# Mutating a minibinder against a Sphingomonas PilZ protein

The target is a PilZ domain-containing protein from Sphingomonas.

Target sequence: MPDQAMAIQETRSEPRDEVMHRTRATDGEGNGVKLVLVNVSPSGLMARCDRDPVAGDLLRVVLPIIGEVVAQVRWSLGGRIGCSFDSTIPLKAYYGMLTAMLRNS

Starting minibinder sequence: MKELLRKALEGGKSVDSILNFIDSVIDGGASLELMIDLFEIAVAFYTDHGNFKDARKVVHRFARRKREVLAQ

Predicted starting complex, target first:
């Protein structure tokens, strides 16, 4: 199981929100990466990804309202990735981002 | 409708009362644009006041109602 700690952290940490938001990222080599975000929290995201990055890779992910954020890949399995943000998104901006995702979905 | 919502928020109505009001406007045939505007007003109000628990509740209802309206 790749992520026992993540399951435990989700029961103790910030809420996660289901989304369906298409966006882009750029990897450390400057290559474009297509993402479909499937859930988010102030500290991270899960997405479908058109590439196969490895744990430790950094992505510059475009988010509504917030702009570009640095996310570190924590796992990559079966076309999905889990990432943590370099810094936690402040909650006011986070809920603004969610509202923007819902307006445009 | 937007002014009535703002007055209810400023008057300290419970989040459940706010959501019931928005639901009634939607059920009465509000445009998609009006629905989105009402939810955005409520989310902005709660986030501006540091009430993230209620902001989250509004965002979850927004997601559900938008799916329901678009499925019709």
């Amino acid at each position: 199981m790749p992520d026992q700690a993540m399951a435990i952290q989700e029961t103790r940490s910030e809420p996660r929100d289901e989304v369906m938001h298409r966006t882009r990222a750029t990897d450390g080599e400057g290559n474009g990466v297509k993402l479909v975000l499937v859930n988010v929290s102030p500290s991270g995201l899960m997405a479908r990804c058109d590439r196969d990055p490895v744990a430790g890779d950094l992505l510059r992910v475009v988010l509504p309202i917030i702009g570009e954020v640095v996310a570190q890949v924590r796992w990559s399995l079966g076309g999905r990735i889990g990432c943590s943000f370099d810094s936690t998104i402040p909650l006011k901006a986070y809920y603004g981002m969610l509202t923007a995702m819902l307006r445009n979905s | 409708m937007k002014e009535l919502l703002r007055k209810a928020l400023e008057g300290g109505k419970s989040v459940d009362s706010i959501l019931n009001f928005i639901d009634s406007v939607i059920d009465g045939g509000a445009s998609l644009e009006l629905m989105i505007d009402l939810f955005e007003i409520a989310v902005a109000f709660y986030t501006d006041h540091g009430n993230f628990k209620d902001a989250r509740k509004v965002v979850h209802r927004f997601a559900r109602r938008k799916r329901e309206v678009l499925a019709q």

However plausible they look, all structures and binding effects here are computed, not measured.

## 1. D48→R and R56→M

Hypothetically, would D48→R and R56→M make the starting binder worse or better? Far worse, the prediction says.

Binder D48 forms a salt bridge with target K92, while binder R56 forms one with target D17 and rests against target P15 and Y95. The candidate cannot be placed reliably on the target, plausibly because neither charge pair can survive these mutations. The starting design remains our reference, the design to beat.

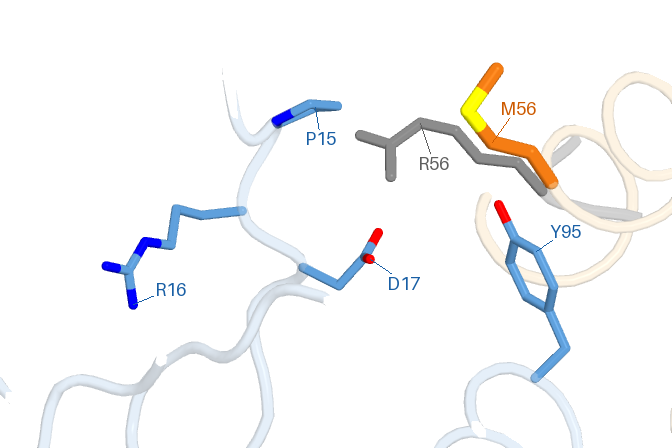
R56→M, with the old side chain in gray, the new one in orange, and target P15, R16, D17 and Y95 in blue. Dashes in these pictures mark polar contacts in a single prediction; the text goes by what most predictions agree on, which may be fewer bonds.

## 2. F52→A and R56→Y

Would a candidate with F52→A and R56→Y bind more weakly than the reference, or more strongly? Much more weakly, as modelled.

The ring of binder F52 lies against target L91, K92 and Y95. Alanine is probably too small to cover that patch, and tyrosine at 56 offers target D17 no positive charge. No dependable complex emerges, and either mutation could be responsible.

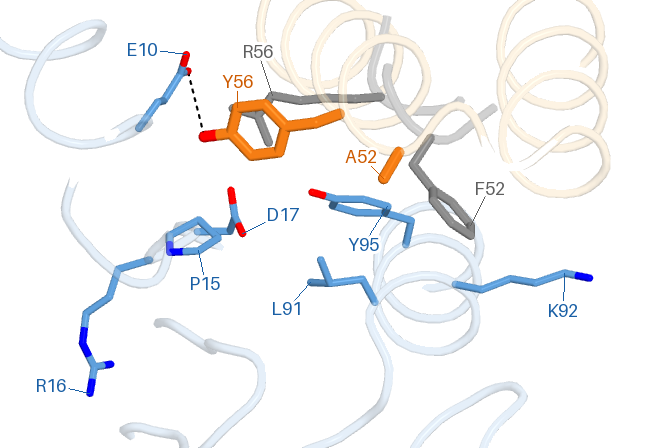
R56→Y and F52→A, with target residues including P15, D17, L91, K92 and Y95.

## 3. E40→D and F52→E

Does the binder hold the target more tightly with E40→D and F52→E? No, predicted binding is far weaker.

Binder E40 touches target T99 and pairs with target R103. Aspartate keeps the charge but shortens the reach, while glutamate at 52 puts a charge where a ring met largely nonpolar surface. Both could hurt, though the new placement is too uncertain to tell.

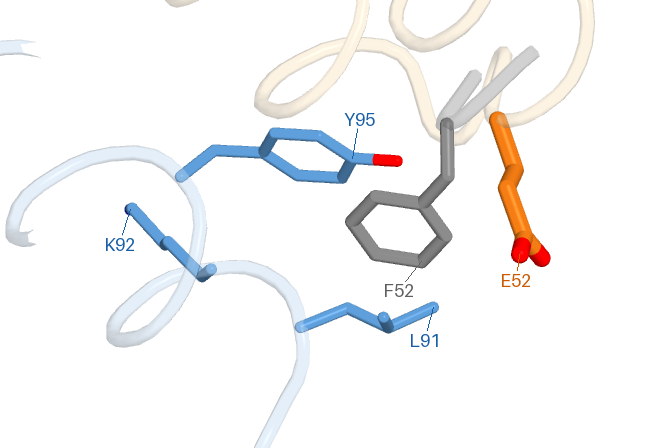
F52→E beside target L91, K92 and Y95.

## 4. D37→I and R56→L

Tighter or looser binding after D37→I and R56→L? Looser, by the computation, so the starting design is still the reference.

Binder D37 pairs with target R103, as binder R56 does with target D17. The candidate finds no convincing position, and since hydrocarbon side chains cannot form salt bridges, losing these pairs is a reasonable explanation.

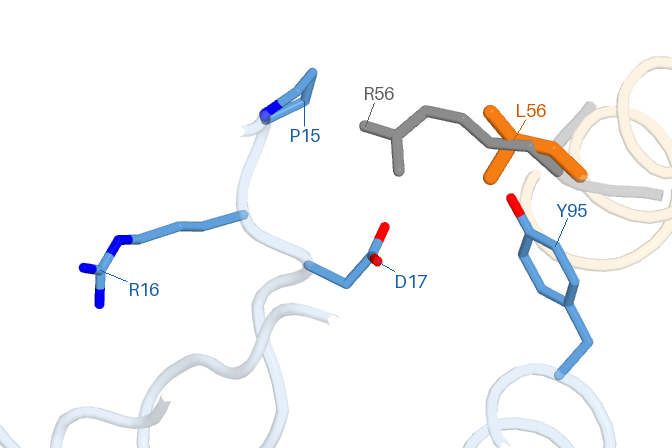
R56→L among target P15, R16, D17 and Y95.

## 5. V43→S and T47→I

In what direction, if any, would V43→S and T47→I move binding? Sharply upward, the prediction says, and this candidate becomes the reference.

Binder V43 only grazes target Y95 and T99, whereas serine hydrogen-bonds to T99. At binder position 47, threonine touches target Y95, and the larger isoleucine reaches target K92 as well. Elsewhere, binder R56 gains a hydrogen bond to target Y95, and binder D48 loses its salt bridge with target K92. Matching hydroxyl to hydroxyl, and hydrocarbon to a ring and a lysine stem, probably explains the gain, but we cannot divide the credit.

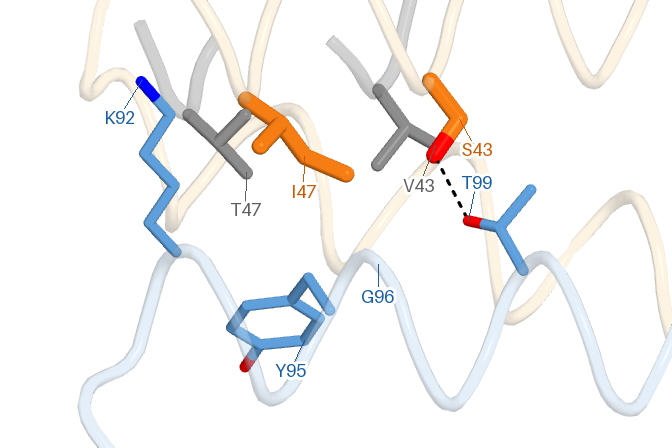
T47→I and V43→S facing target K92, Y95, G96 and T99.

## 6. E40→W and H60→R

Would E40→W and H60→R make this new reference a worse binder or a better one? Worse, as computed.

Tryptophan at 40 lies across target T99, A100 and R103, but gives up glutamate's salt bridge to R103. Binder H60 hydrogen-bonds to target D17, whereas arginine merely brushes target R16 and D17. Broader packing apparently fails to repay the lost polar contacts, and a nearby opposite charge does not guarantee a salt bridge.

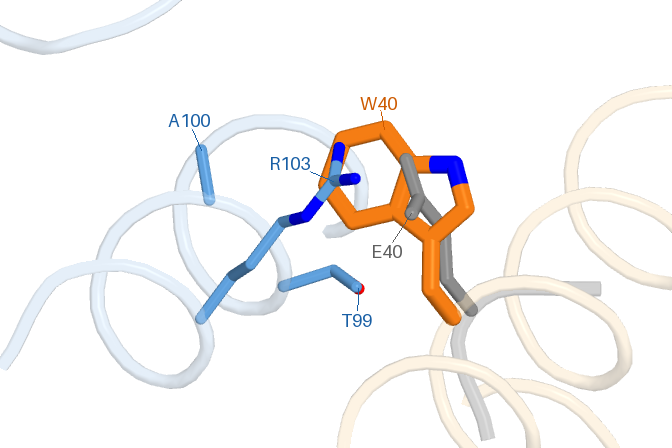
E40→W with target T99, A100 and R103.

## 7. E40→K and H60→F

Should we expect weaker or stronger binding from E40→K and H60→F? Far weaker is the expectation.

Lysine at 40 would bring a positive charge toward target R103, and phenylalanine at 60 cannot reproduce histidine's hydrogen bond to target D17. This is inference from the old contacts, since the candidate has no trustworthy bound arrangement.

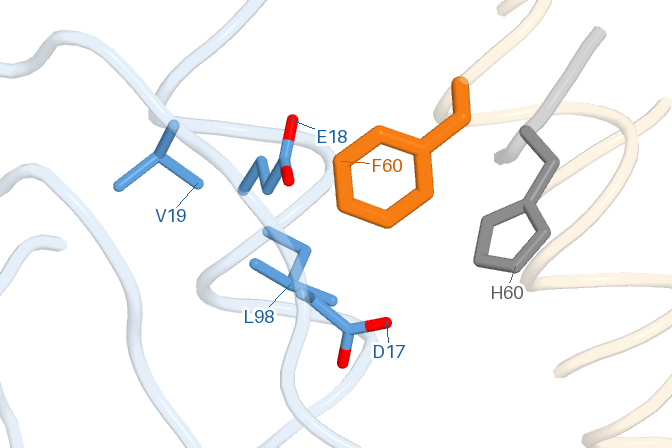
H60→F near target D17, E18, V19 and L98.

## 8. S43→I and F62→Y

Does a candidate carrying S43→I and F62→Y bind more tightly than the reference? No, modelled binding is much weaker.

Isoleucine at 43 loses serine's hydrogen bond to target T99 and hardly meets that residue. Tyrosine at 62 rests on target L102 as phenylalanine does, and binder R56 loses its hydrogen bond to target Y95. The contacts cast more suspicion on position 43, without isolating it.

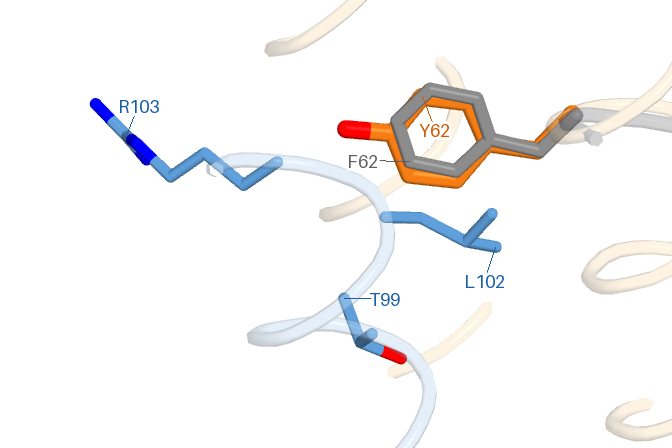
F62→Y alongside target T99, L102 and R103.

## 9. E40→D and K66→T

Is the grip tighter or looser after E40→D and K66→T? Far looser, in the prediction.

Binder K66 hydrogen-bonds to target S105 and the backbone of target L102, while binder E40 reaches target R103. Both replacements are shorter and may fall short of these partners, although no reliable complex is available to check.

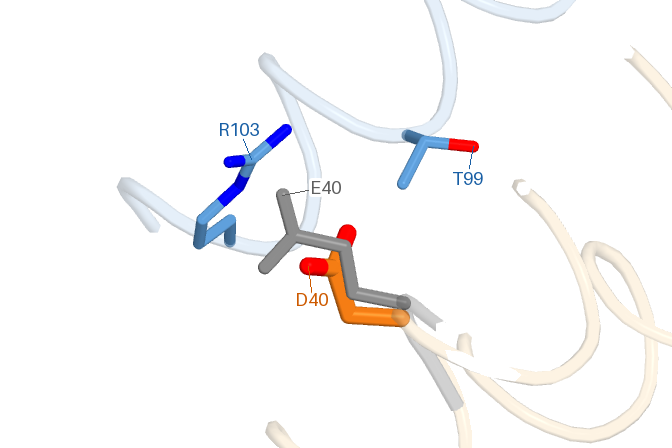
E40→D with target T99 and R103.

## 10. V59→T and F62→M

Which way, if at all, would V59→T and F62→M shift binding? Steeply downward, as modelled.

Threonine at 59 keeps valine's contact with target L98, and methionine at 62 keeps target L102 while adding R103. The losses lie elsewhere: binder R56 and H60 both lose their bonds to target D17, and R56 its hydrogen bond to target Y95. Perhaps added polarity and a flexible chain in place of a ring alter how this binder helix sits.

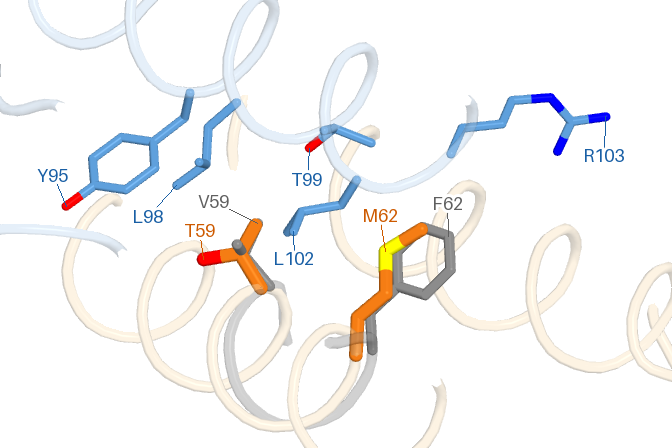
V59→T and F62→M with target Y95, L98, T99, L102 and R103.

## 11. E40→Y and K66→F

Suppose the mutations are E40→Y and K66→F: is the binder worse or better? Much worse, by prediction.

Tyrosine at 40 lacks the charge that pairs with target R103, and phenylalanine at 66 cannot donate lysine's hydrogen bonds to target L102 and S105. Rings may be poor substitutes at these polar sites, but where this candidate would sit is unresolved.

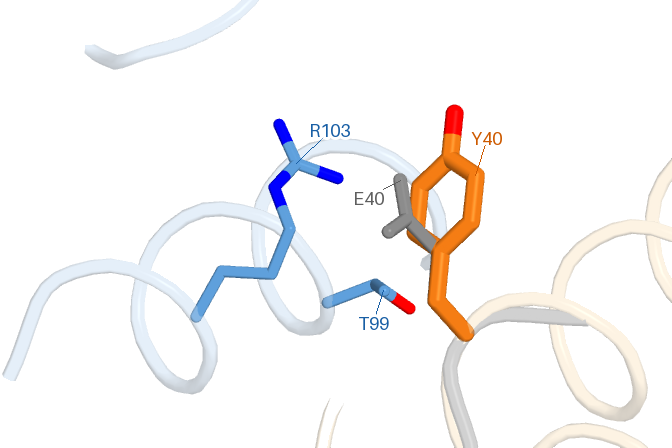
E40→Y, with the variant laid onto the earlier design's pose, beside target T99 and R103.

## 12. I47→E and F62→H

Would I47→E and F62→H weaken binding or strengthen it? They are predicted to weaken it greatly.

Binder I47 leans on target K92 and Y95, and binder F62 on target L102. Glutamate could in principle pair with that lysine, yet no settled complex appears. Making both packing residues more polar probably sacrifices hydrophobic contact.

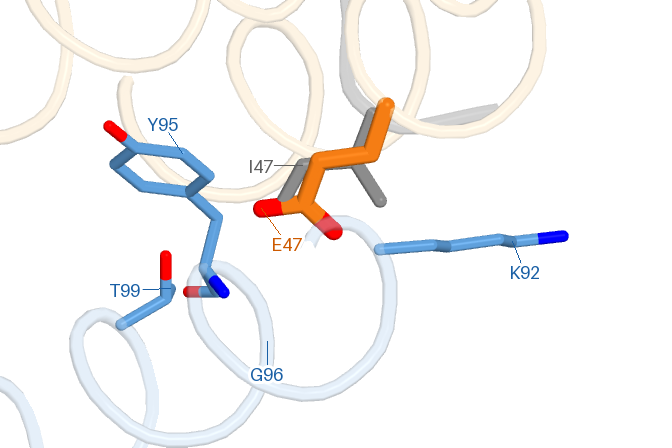
I47→E near target K92, Y95, G96 and T99.

## 13. I47→T and K66→Q

Do I47→T and K66→Q give tighter binding than the reference? No, computed binding is far weaker, and candidate 5 remains the reference.

Glutamine at 66 preserves the hydrogen bonds to target S105 and the L102 backbone, though it drops the charge. Threonine at 47 touches target K92 but no longer Y95, and binder R56 loses its hydrogen bond to that same tyrosine. Poorer coverage of target Y95 is a likely cause, without clearing position 66.

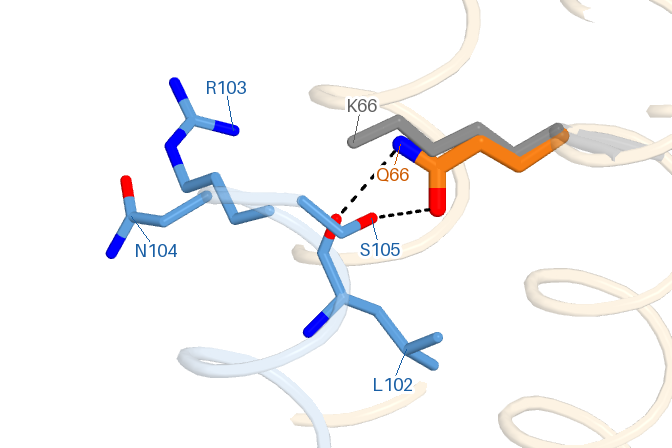
K66→Q with target L102, R103, N104 and S105.

## 14. I36→D and E40→T

Tighter or looser with I36→D and E40→T? Tighter, the model predicts, and both mutations join the reference.

Aspartate at 36 keeps isoleucine's packing against target R103 and adds a hydrogen bond to it through the binder's backbone. Threonine at 40 still touches target T99 and R103, exchanging the salt bridge for a hydrogen bond, and binder F62 now meets that arginine too. Position 40 therefore need not be charged, at least with an acid at 36, which may keep the neighborhood attractive to arginine.

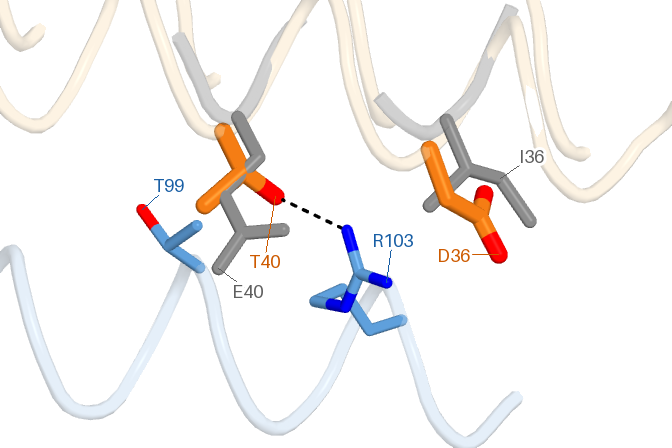
E40→T and I36→D beside target T99 and R103.

## 15. A55→V and F62→Y

Where, if anywhere, would A55→V and F62→Y take binding? Upward, as computed, making this candidate the reference.

Binder A55 has no steady partner, but valine reaches target Y95. Tyrosine at 62 stays against target L102 and hydrogen-bonds to the backbone of target R103, while binder S43 adds packing against target T99. F62→Y also appears in the unsuccessful candidate 8, without that backbone bond, so its value may depend on the surrounding residues, or valine may supply the gain.

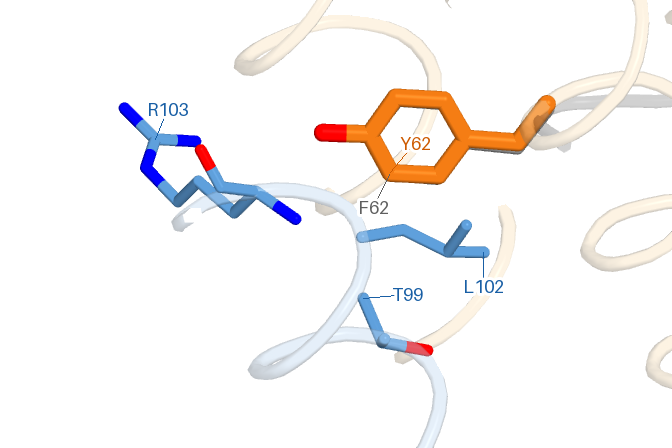
F62→Y with target T99, L102 and R103.

## 16. S43→I and I47→A

Would S43→I and I47→A leave the binder worse off or better? Worse off, in the prediction.

Isoleucine at 43 touches target T99 but cannot keep serine's hydrogen bond. Alanine at 47 leaves target Y95 and scarcely reaches target K92. Binder D48 regains its salt bridge with that lysine, which seems too little compensation.

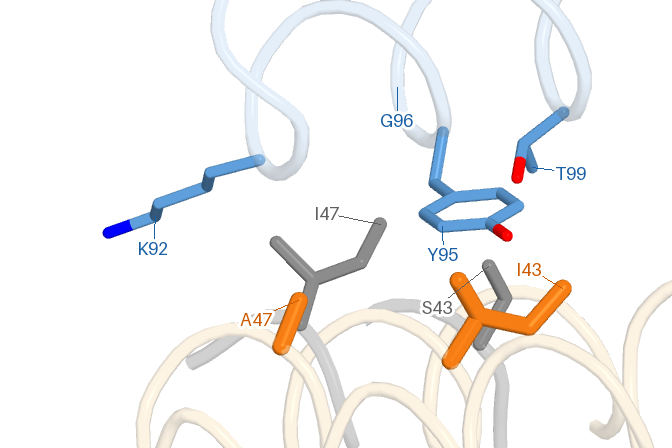
S43→I and I47→A facing target K92, Y95, G96 and T99.

## 17. F52→K and V55→W

Would F52→K and V55→W give weaker binding than the reference, or stronger? Far weaker, as modelled.

Tryptophan at 55 contacts target L91, K92 and Y95, the former partners of binder F52, while lysine at 52 only skims L91. Binder Y62 gains contact with target T99, but binder R56 loses both its packing against target P15 and its salt bridge with target D17. The bulky ring may cover the helix patch at the cost of displacing the binder from the target's loop.

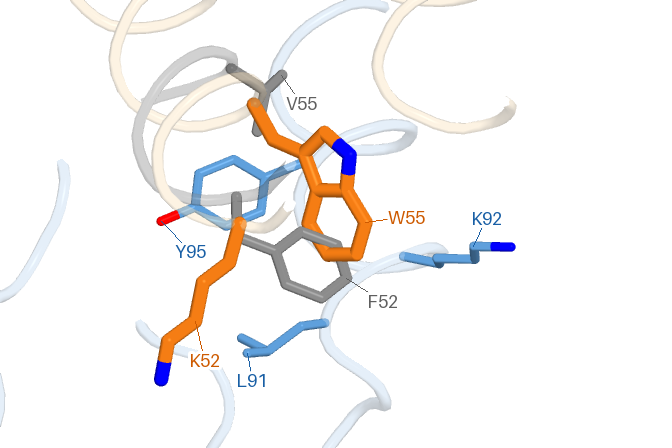
V55→W and F52→K with target L91, K92 and Y95.

## What does this target want from a binder?

The best design by prediction is candidate 15, which carries I36→D, E40→T, V43→S, T47→I, A55→V and F62→Y. It is expected to bind far better than the start, and its interface is modelled with confidence.

Final sequence: MKELLRKALEGGKSVDSILNFIDSVIDGGASLELMDDLFTIASAFYIDHGNFKDVRKVVHRYARRKREVLAQ

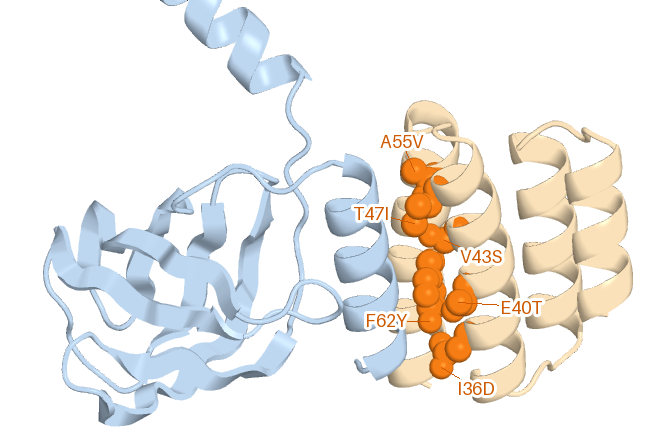
The whole final complex, with the target in pale blue, the binder in pale orange, and side chains that differ from the start as orange spheres.

The predictions favor nonpolar cover along the target's helix. Binder I47, F52, V55 and V59 gather around target Y95, with the ring at 52 also spanning target L91 and K92. Farther along, binder Y62 and A63 cover target L102.

They also favor well-placed polar partners. A small hydroxyl at binder 43 suits target T99, and binder D36, D37 and T40 surround target R103 with acids and hydrogen bonds. Binder Y62 and K66 bond to the target backbone near the helix's end, while binder R56 and H60 hold target D17 in the loop.

Because the mutations come in pairs, the warnings are inferences. The predictions disfavor candidates that give up binder R56 or H60, shrink or charge positions 47 and 52, put isoleucine at 43, or bring lysine or a large ring to 40. They favor added packing that leaves the polar contacts with target D17, T99 and R103 in place.